A tyrosine on a helix, with a phenylalanine and a tryptophan nearby, marks this site on a restriction endonuclease domain-containing protein from Cytophagales. The binder is a 116-residue nanobody. Every structure here is computed, and every binding outcome is inferred from those models rather than measured.

Target sequence: MTVAVATSPKKQRKSGVPTYLIYETLNGRALYYRGYRDVKTGKKTPAEIMGSSSLQATLVATLVMFLGRVINRRKYLVVTNESGIHLDRGNNLSNDIAIFDKSSGLTLSDKYFTVPPKIAIEVDVRIEPEEFSGKESGYVYAKTERLLAFGVETVIWITTEPKKIFVATRTAPWLTQNWDASVPVLDDVVLNLAELLHEEGIEF

Starting binder: QLQLVESGGGLVQAGGSMRLSCAASGTIDDYMTGWHRQAPGKQRELVAKILGKMPEYDDSVKGRFTISRDNTKNTVYLQMNSLKVEDTAVYYCAAGDFLSFEWDYWGQGTQVTVSS

Each mutant is built on and compared with the current lead, initially the starting binder. All replacements are in the binder; residues numbered above 116 belong to the target.

Would p.Leu51Phe be a step backward for this binder?

Result: Yes, predicted binding worsens sharply. In CDR2, Leu51 nestles against the target's Tyr141, Phe166 and Trp174, whereas the mutant has no reliable binding pose. A rigid ring may fit this aromatic cluster poorly despite being hydrophobic.

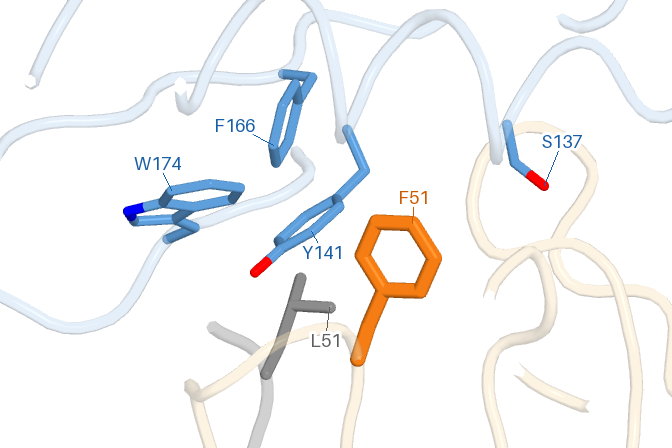
The p.Leu51Phe replacement, old side chain gray and new orange, with target Tyr141, Phe166 and Trp174 in blue. Each close-up shows one of several predicted models, with close polar atoms joined by dashes; the description keeps to bonds found in a majority of the models.

Could p.Met54Gln with p.Ser100Asp give the binder a tighter hold?

Result: No, a far looser hold is predicted. Met54 in CDR2 lies along the target loop of Thr171, Ala172 and Pro173, while Ser100 in CDR3 grazes Pro162 and Lys164. The mutant cannot be placed confidently, and this pair alone cannot show which replacement is responsible.

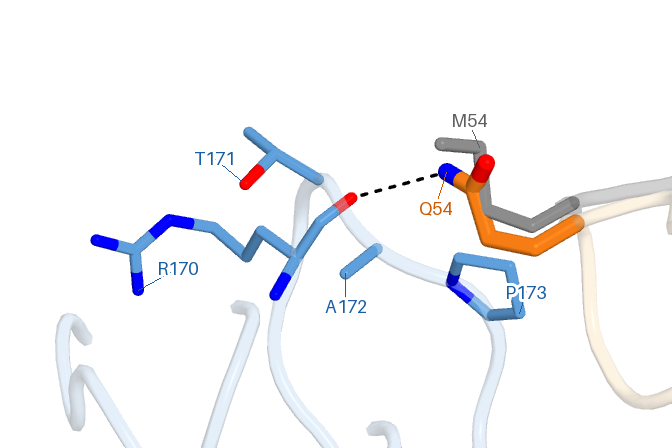
The p.Met54Gln replacement beside target Thr171, Ala172 and Pro173.

After p.Leu51Phe and p.Gly96Asn, does the binder bind more or less avidly?

Result: Much less avidly, the model suggests. Gly96 in CDR3 has no lasting target contact, and asparagine there fails to rescue Phe51. The pose is again uncertain.

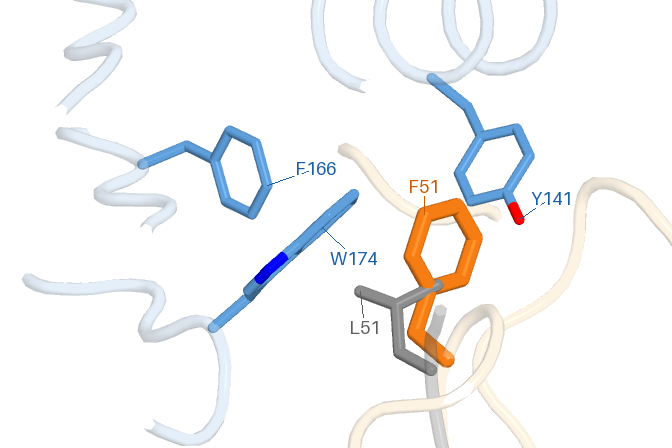
The p.Leu51Phe replacement among target Tyr141, Phe166 and Trp174.

Which direction does binding move with p.Asp97Glu?

Result: Steeply downward, by prediction. Asp97 in CDR3 only brushes target Ser137, yet glutamate leaves no dependable pose. With charge unchanged, the extra length may disturb the loop, though the contacts do not establish this.

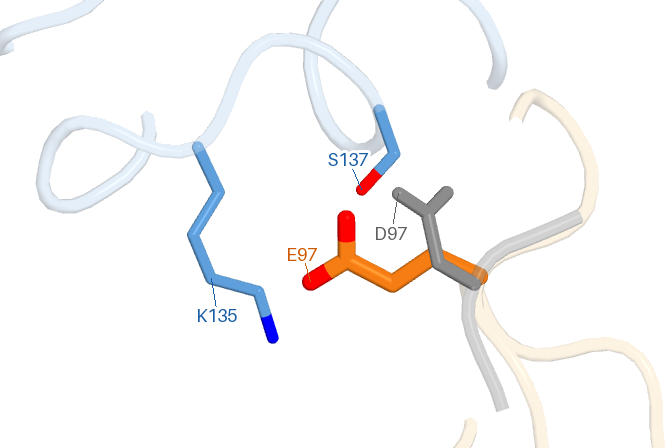
The p.Asp97Glu replacement with target Lys135 and Ser137.

Does p.Leu51Met weaken or strengthen the binder's grip?

Result: It greatly weakens the predicted grip. Leucine's packing against the three target aromatics gives way to an unsettled pose. Since flexible methionine fails as phenylalanine does, leucine's particular shape probably matters.

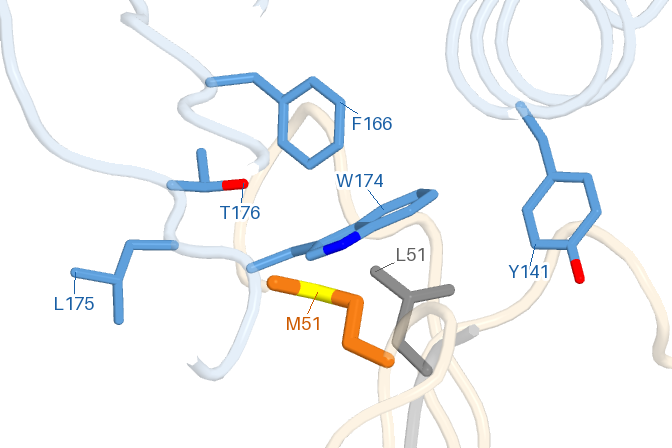
The p.Leu51Met replacement with target Tyr141, Phe166 and Trp174.

Does combining p.Leu51Phe, p.Met54Leu and p.Glu56Ile raise, lower or preserve binding?

Result: It lowers computed binding severely. These CDR2 replacements alter the aromatic contact, the packing along the target loop and a glancing contact between Glu56 and Pro173. No convincing pose emerges, and Phe51 alone could account for that.

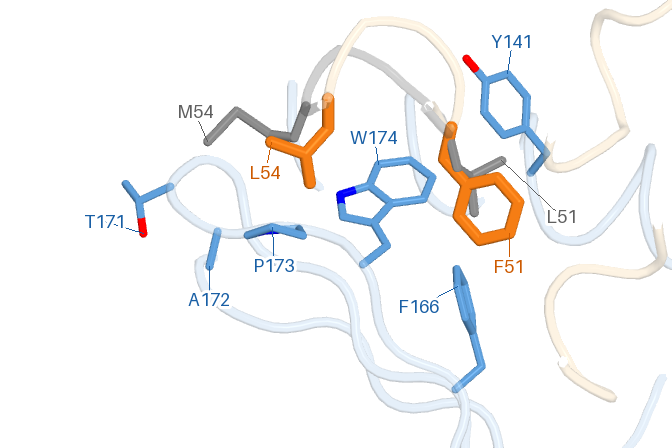
The p.Met54Leu and p.Leu51Phe replacements, overlaid on the earlier design's pose, with target Tyr141, Pro173 and Trp174.

Would p.Gly52Trp, p.Ser100Gln and p.Phe101His together be a step backward?

Result: Yes, a large one in the prediction. In the current lead, Gly52 in CDR2 skims target Tyr141, Ser100 makes only faint contact, and Phe101 in CDR3 rests on Thr176. The mutant's placement is unreliable. Tryptophan might crowd the site, but its effect is not isolated.

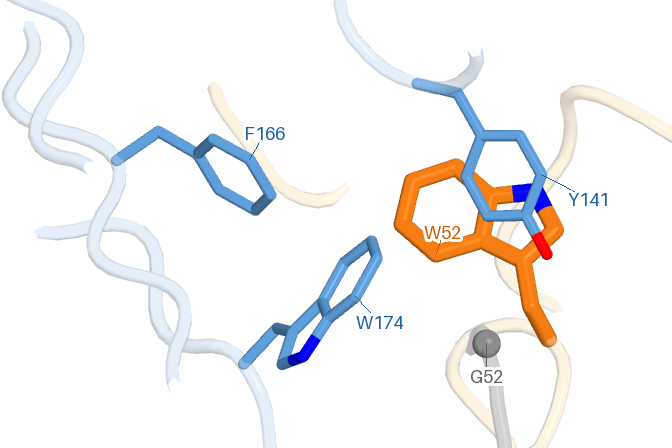
The p.Gly52Trp replacement, overlaid on the earlier design's pose, with target Tyr141, Phe166 and Trp174.

Could p.Ser100Asp alone tighten the hold?

Result: No, the modelled hold is far looser. Serine's light contact with target Pro162 and Lys164 does not explain why aspartate leaves no trustworthy pose, especially with a lysine nearby. This replacement could account for the earlier failure alongside p.Met54Gln, whose own effect remains unknown.

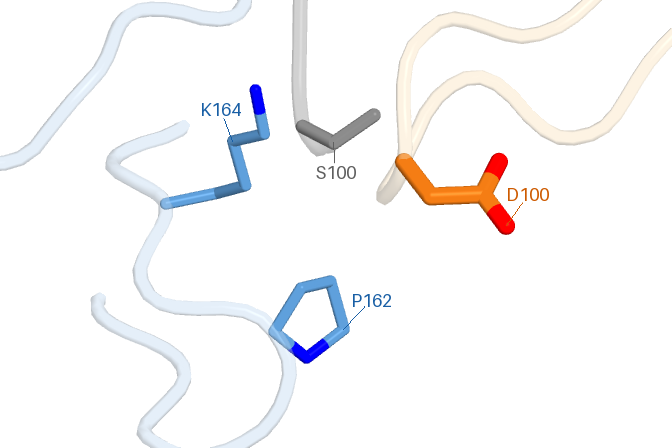
The p.Ser100Asp replacement near target Pro162 and Lys164.

After p.Phe101Asn, does the binder bind more or less avidly?

Result: Much more avidly, by prediction, and this mutant becomes the current lead. Phenylalanine merely leans on target Thr176; asparagine keeps that contact and hydrogen-bonds to its backbone. A small amide seems to suit the available backbone of this strand, even though binder Leu99 loses contact with Phe166.

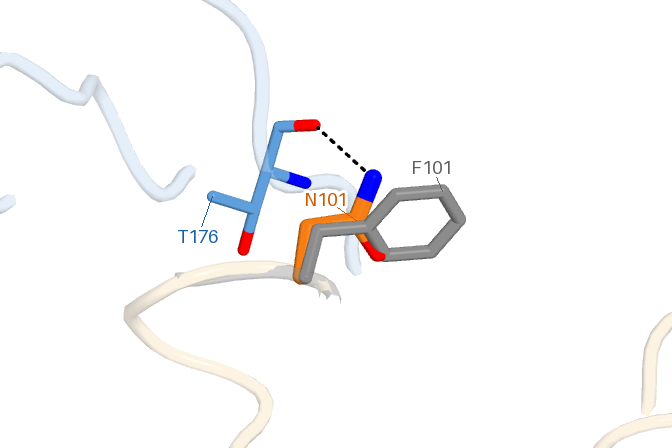
The p.Phe101Asn replacement beside target Thr176.

Which direction does binding move with p.Gly52Val?

Result: Downward in the model, so glycine stays. Gly52 only skims target Tyr141 and Trp174. Valine presses against Trp174, and binder Leu99 regains Phe166, so the contacts do not explain the decline. The loop may need glycine's small size or backbone freedom.

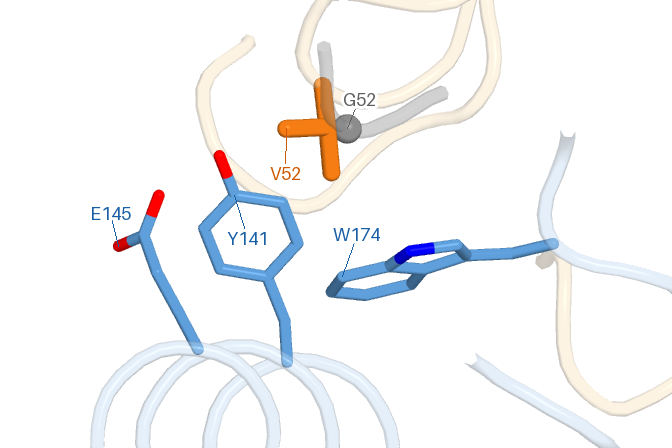
The p.Gly52Val replacement with target Tyr141, Glu145 and Trp174.

Do p.Asp29Arg and p.Glu56Phe weaken or strengthen the grip?

Result: They strengthen the predicted grip, and both join Asn101 in the current lead. In CDR1, Asp29 hardly reaches target Tyr141, whereas arginine lies against it and forms a salt bridge with Glu145. Phe56 rests on Pro173, as glutamate does in the preceding lead, and a ring may suit proline better. Binder Asp30 and Tyr31 lose hydrogen bonds to the Gly138 backbone and Lys135, respectively. Neither replacement can take sole credit.

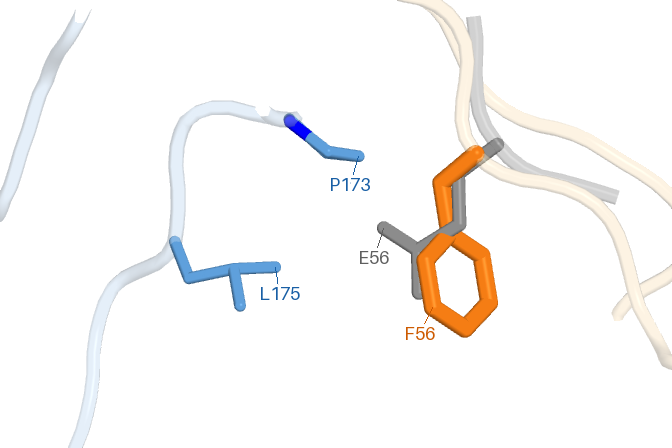
The p.Glu56Phe replacement with target Pro173 and Leu175.

Does combining p.Arg29Ser, p.Leu51Met and p.Pro55Met raise, lower or preserve binding?

Result: It lowers expected binding greatly. Ser29 gives up both target Tyr141 and the Glu145 salt bridge, while Met51 keeps Tyr141 but loses Phe166 and Trp174. Position 55 in CDR2 stays at the fringe of Pro173. Elsewhere, binder Met54 gains Trp174, and Leu99 trades Glu136 for Phe166. The losses at positions 29 and 51 are plausible causes.

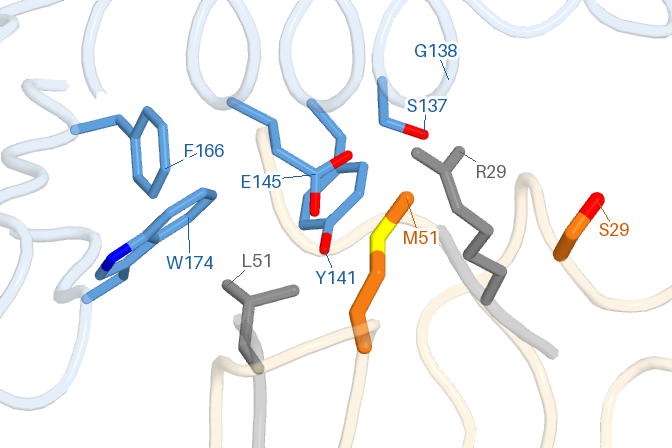
The p.Leu51Met and p.Arg29Ser replacements with target Tyr141, Glu145, Phe166 and Trp174.

Would p.Leu51Ile with p.Leu99Thr be a step backward?

Result: Yes, modelled binding is far worse. Of the target aromatics, Ile51 retains only Trp174. In CDR3, Thr99 keeps Ser137 and Val140 on the target helix but loses Glu136. Both new side chains branch closer to the backbone than leucine, which may limit their fit, though their effects cannot be separated.

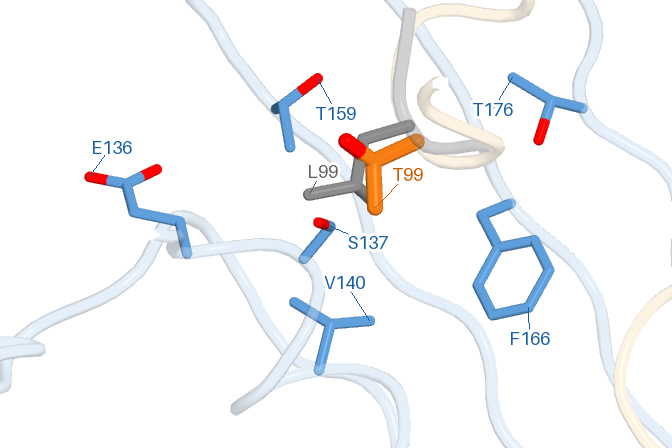
The p.Leu99Thr replacement with target Glu136, Ser137 and Val140.

Could p.Leu51Val with p.Leu99Asn give a tighter hold?

Result: No, the computed hold is much looser. With the leucines that meet the aromatic cluster and helix both replaced, no credible pose remains. Valine may be too short, asparagine too polar, or both.

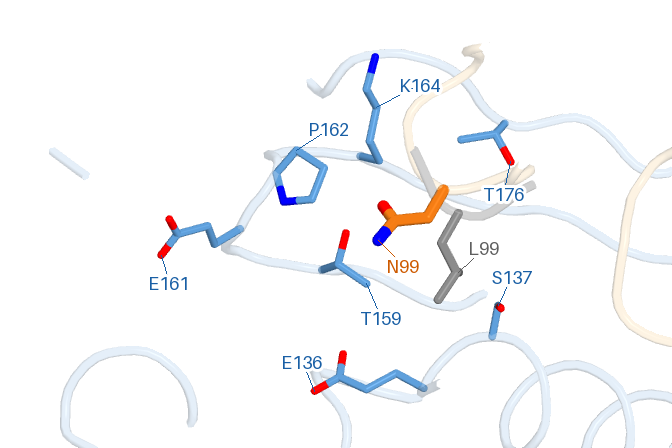
The p.Leu99Asn replacement, overlaid on the earlier design's pose, with target Glu136, Ser137 and Lys164.

After p.Asp30Phe, p.Lys49Leu and p.Ser100Arg, does the binder bind more or less avidly?

Result: More avidly, the prediction suggests, and all three are kept. In CDR1, Phe30 gives up aspartate's salt bridge with target Lys135 but extends its packing from Gly138 and Tyr141 to Ser133 and Gly134. Glycines expose backbone that a flat ring can cover. Arg100 settles against Pro162, which serine only grazes, while position 49 in CDR2 still scarcely meets Leu175. Binder Asp97 also gains a hydrogen bond to Ser137. The improvement belongs to the group.

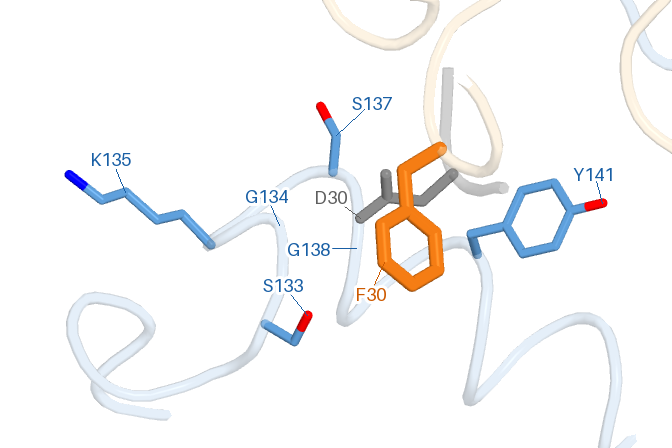
The p.Asp30Phe replacement with target Ser133, Gly134, Lys135, Gly138 and Tyr141.

This last mutant ranks best overall, with predicted binding far better than the starting binder's and a confidently modelled interface. It carries p.Asp29Arg, p.Asp30Phe, p.Lys49Leu, p.Glu56Phe, p.Ser100Arg and p.Phe101Asn.

Final binder: QLQLVESGGGLVQAGGSMRLSCAASGTIRFYMTGWHRQAPGKQRELVALILGKMPFYDDSVKGRFTISRDNTKNTVYLQMNSLKVEDTAVYYCAAGDFLRNEWDYWGQGTQVTVSS

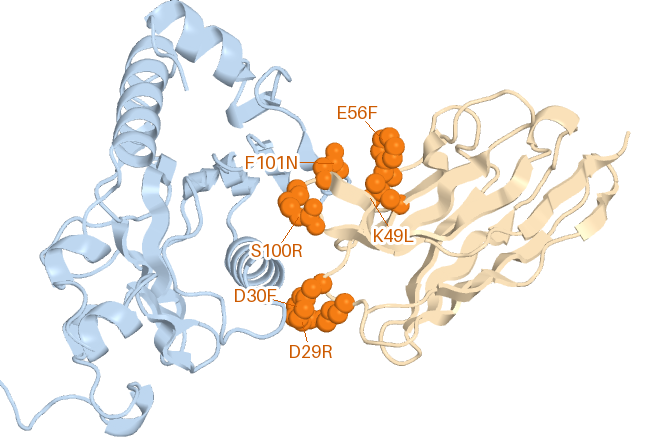
The whole final complex, target pale blue and binder pale orange, with side chains that differ from the start as orange spheres.

For this target, the predictions favor a closely fitted hydrophobic core. Binder Leu51 meets Tyr141, Phe166 and Trp174, Leu99 lies on the helix, and Met54 follows the loop from Thr171 to Pro173. Phe98, never varied, spans the helix and Phe166 while its backbone hydrogen-bonds to Thr176. Beside this core, they favor a small amide at position 101 to bond with the Thr176 backbone, the only gain traced to a single replacement.

Around the edge, with support only from combined replacements, they favor arginine at 29 facing Glu145, aromatic rings at 30 and 56 over the glycine patch and Pro173, and arginine at 100 against Pro162. They argue against exchanging Leu51 even for similar hydrophobic residues, enlarging Gly52, lengthening Asp97 or placing aspartate at 100, and, less certainly, against polar side chains at 99.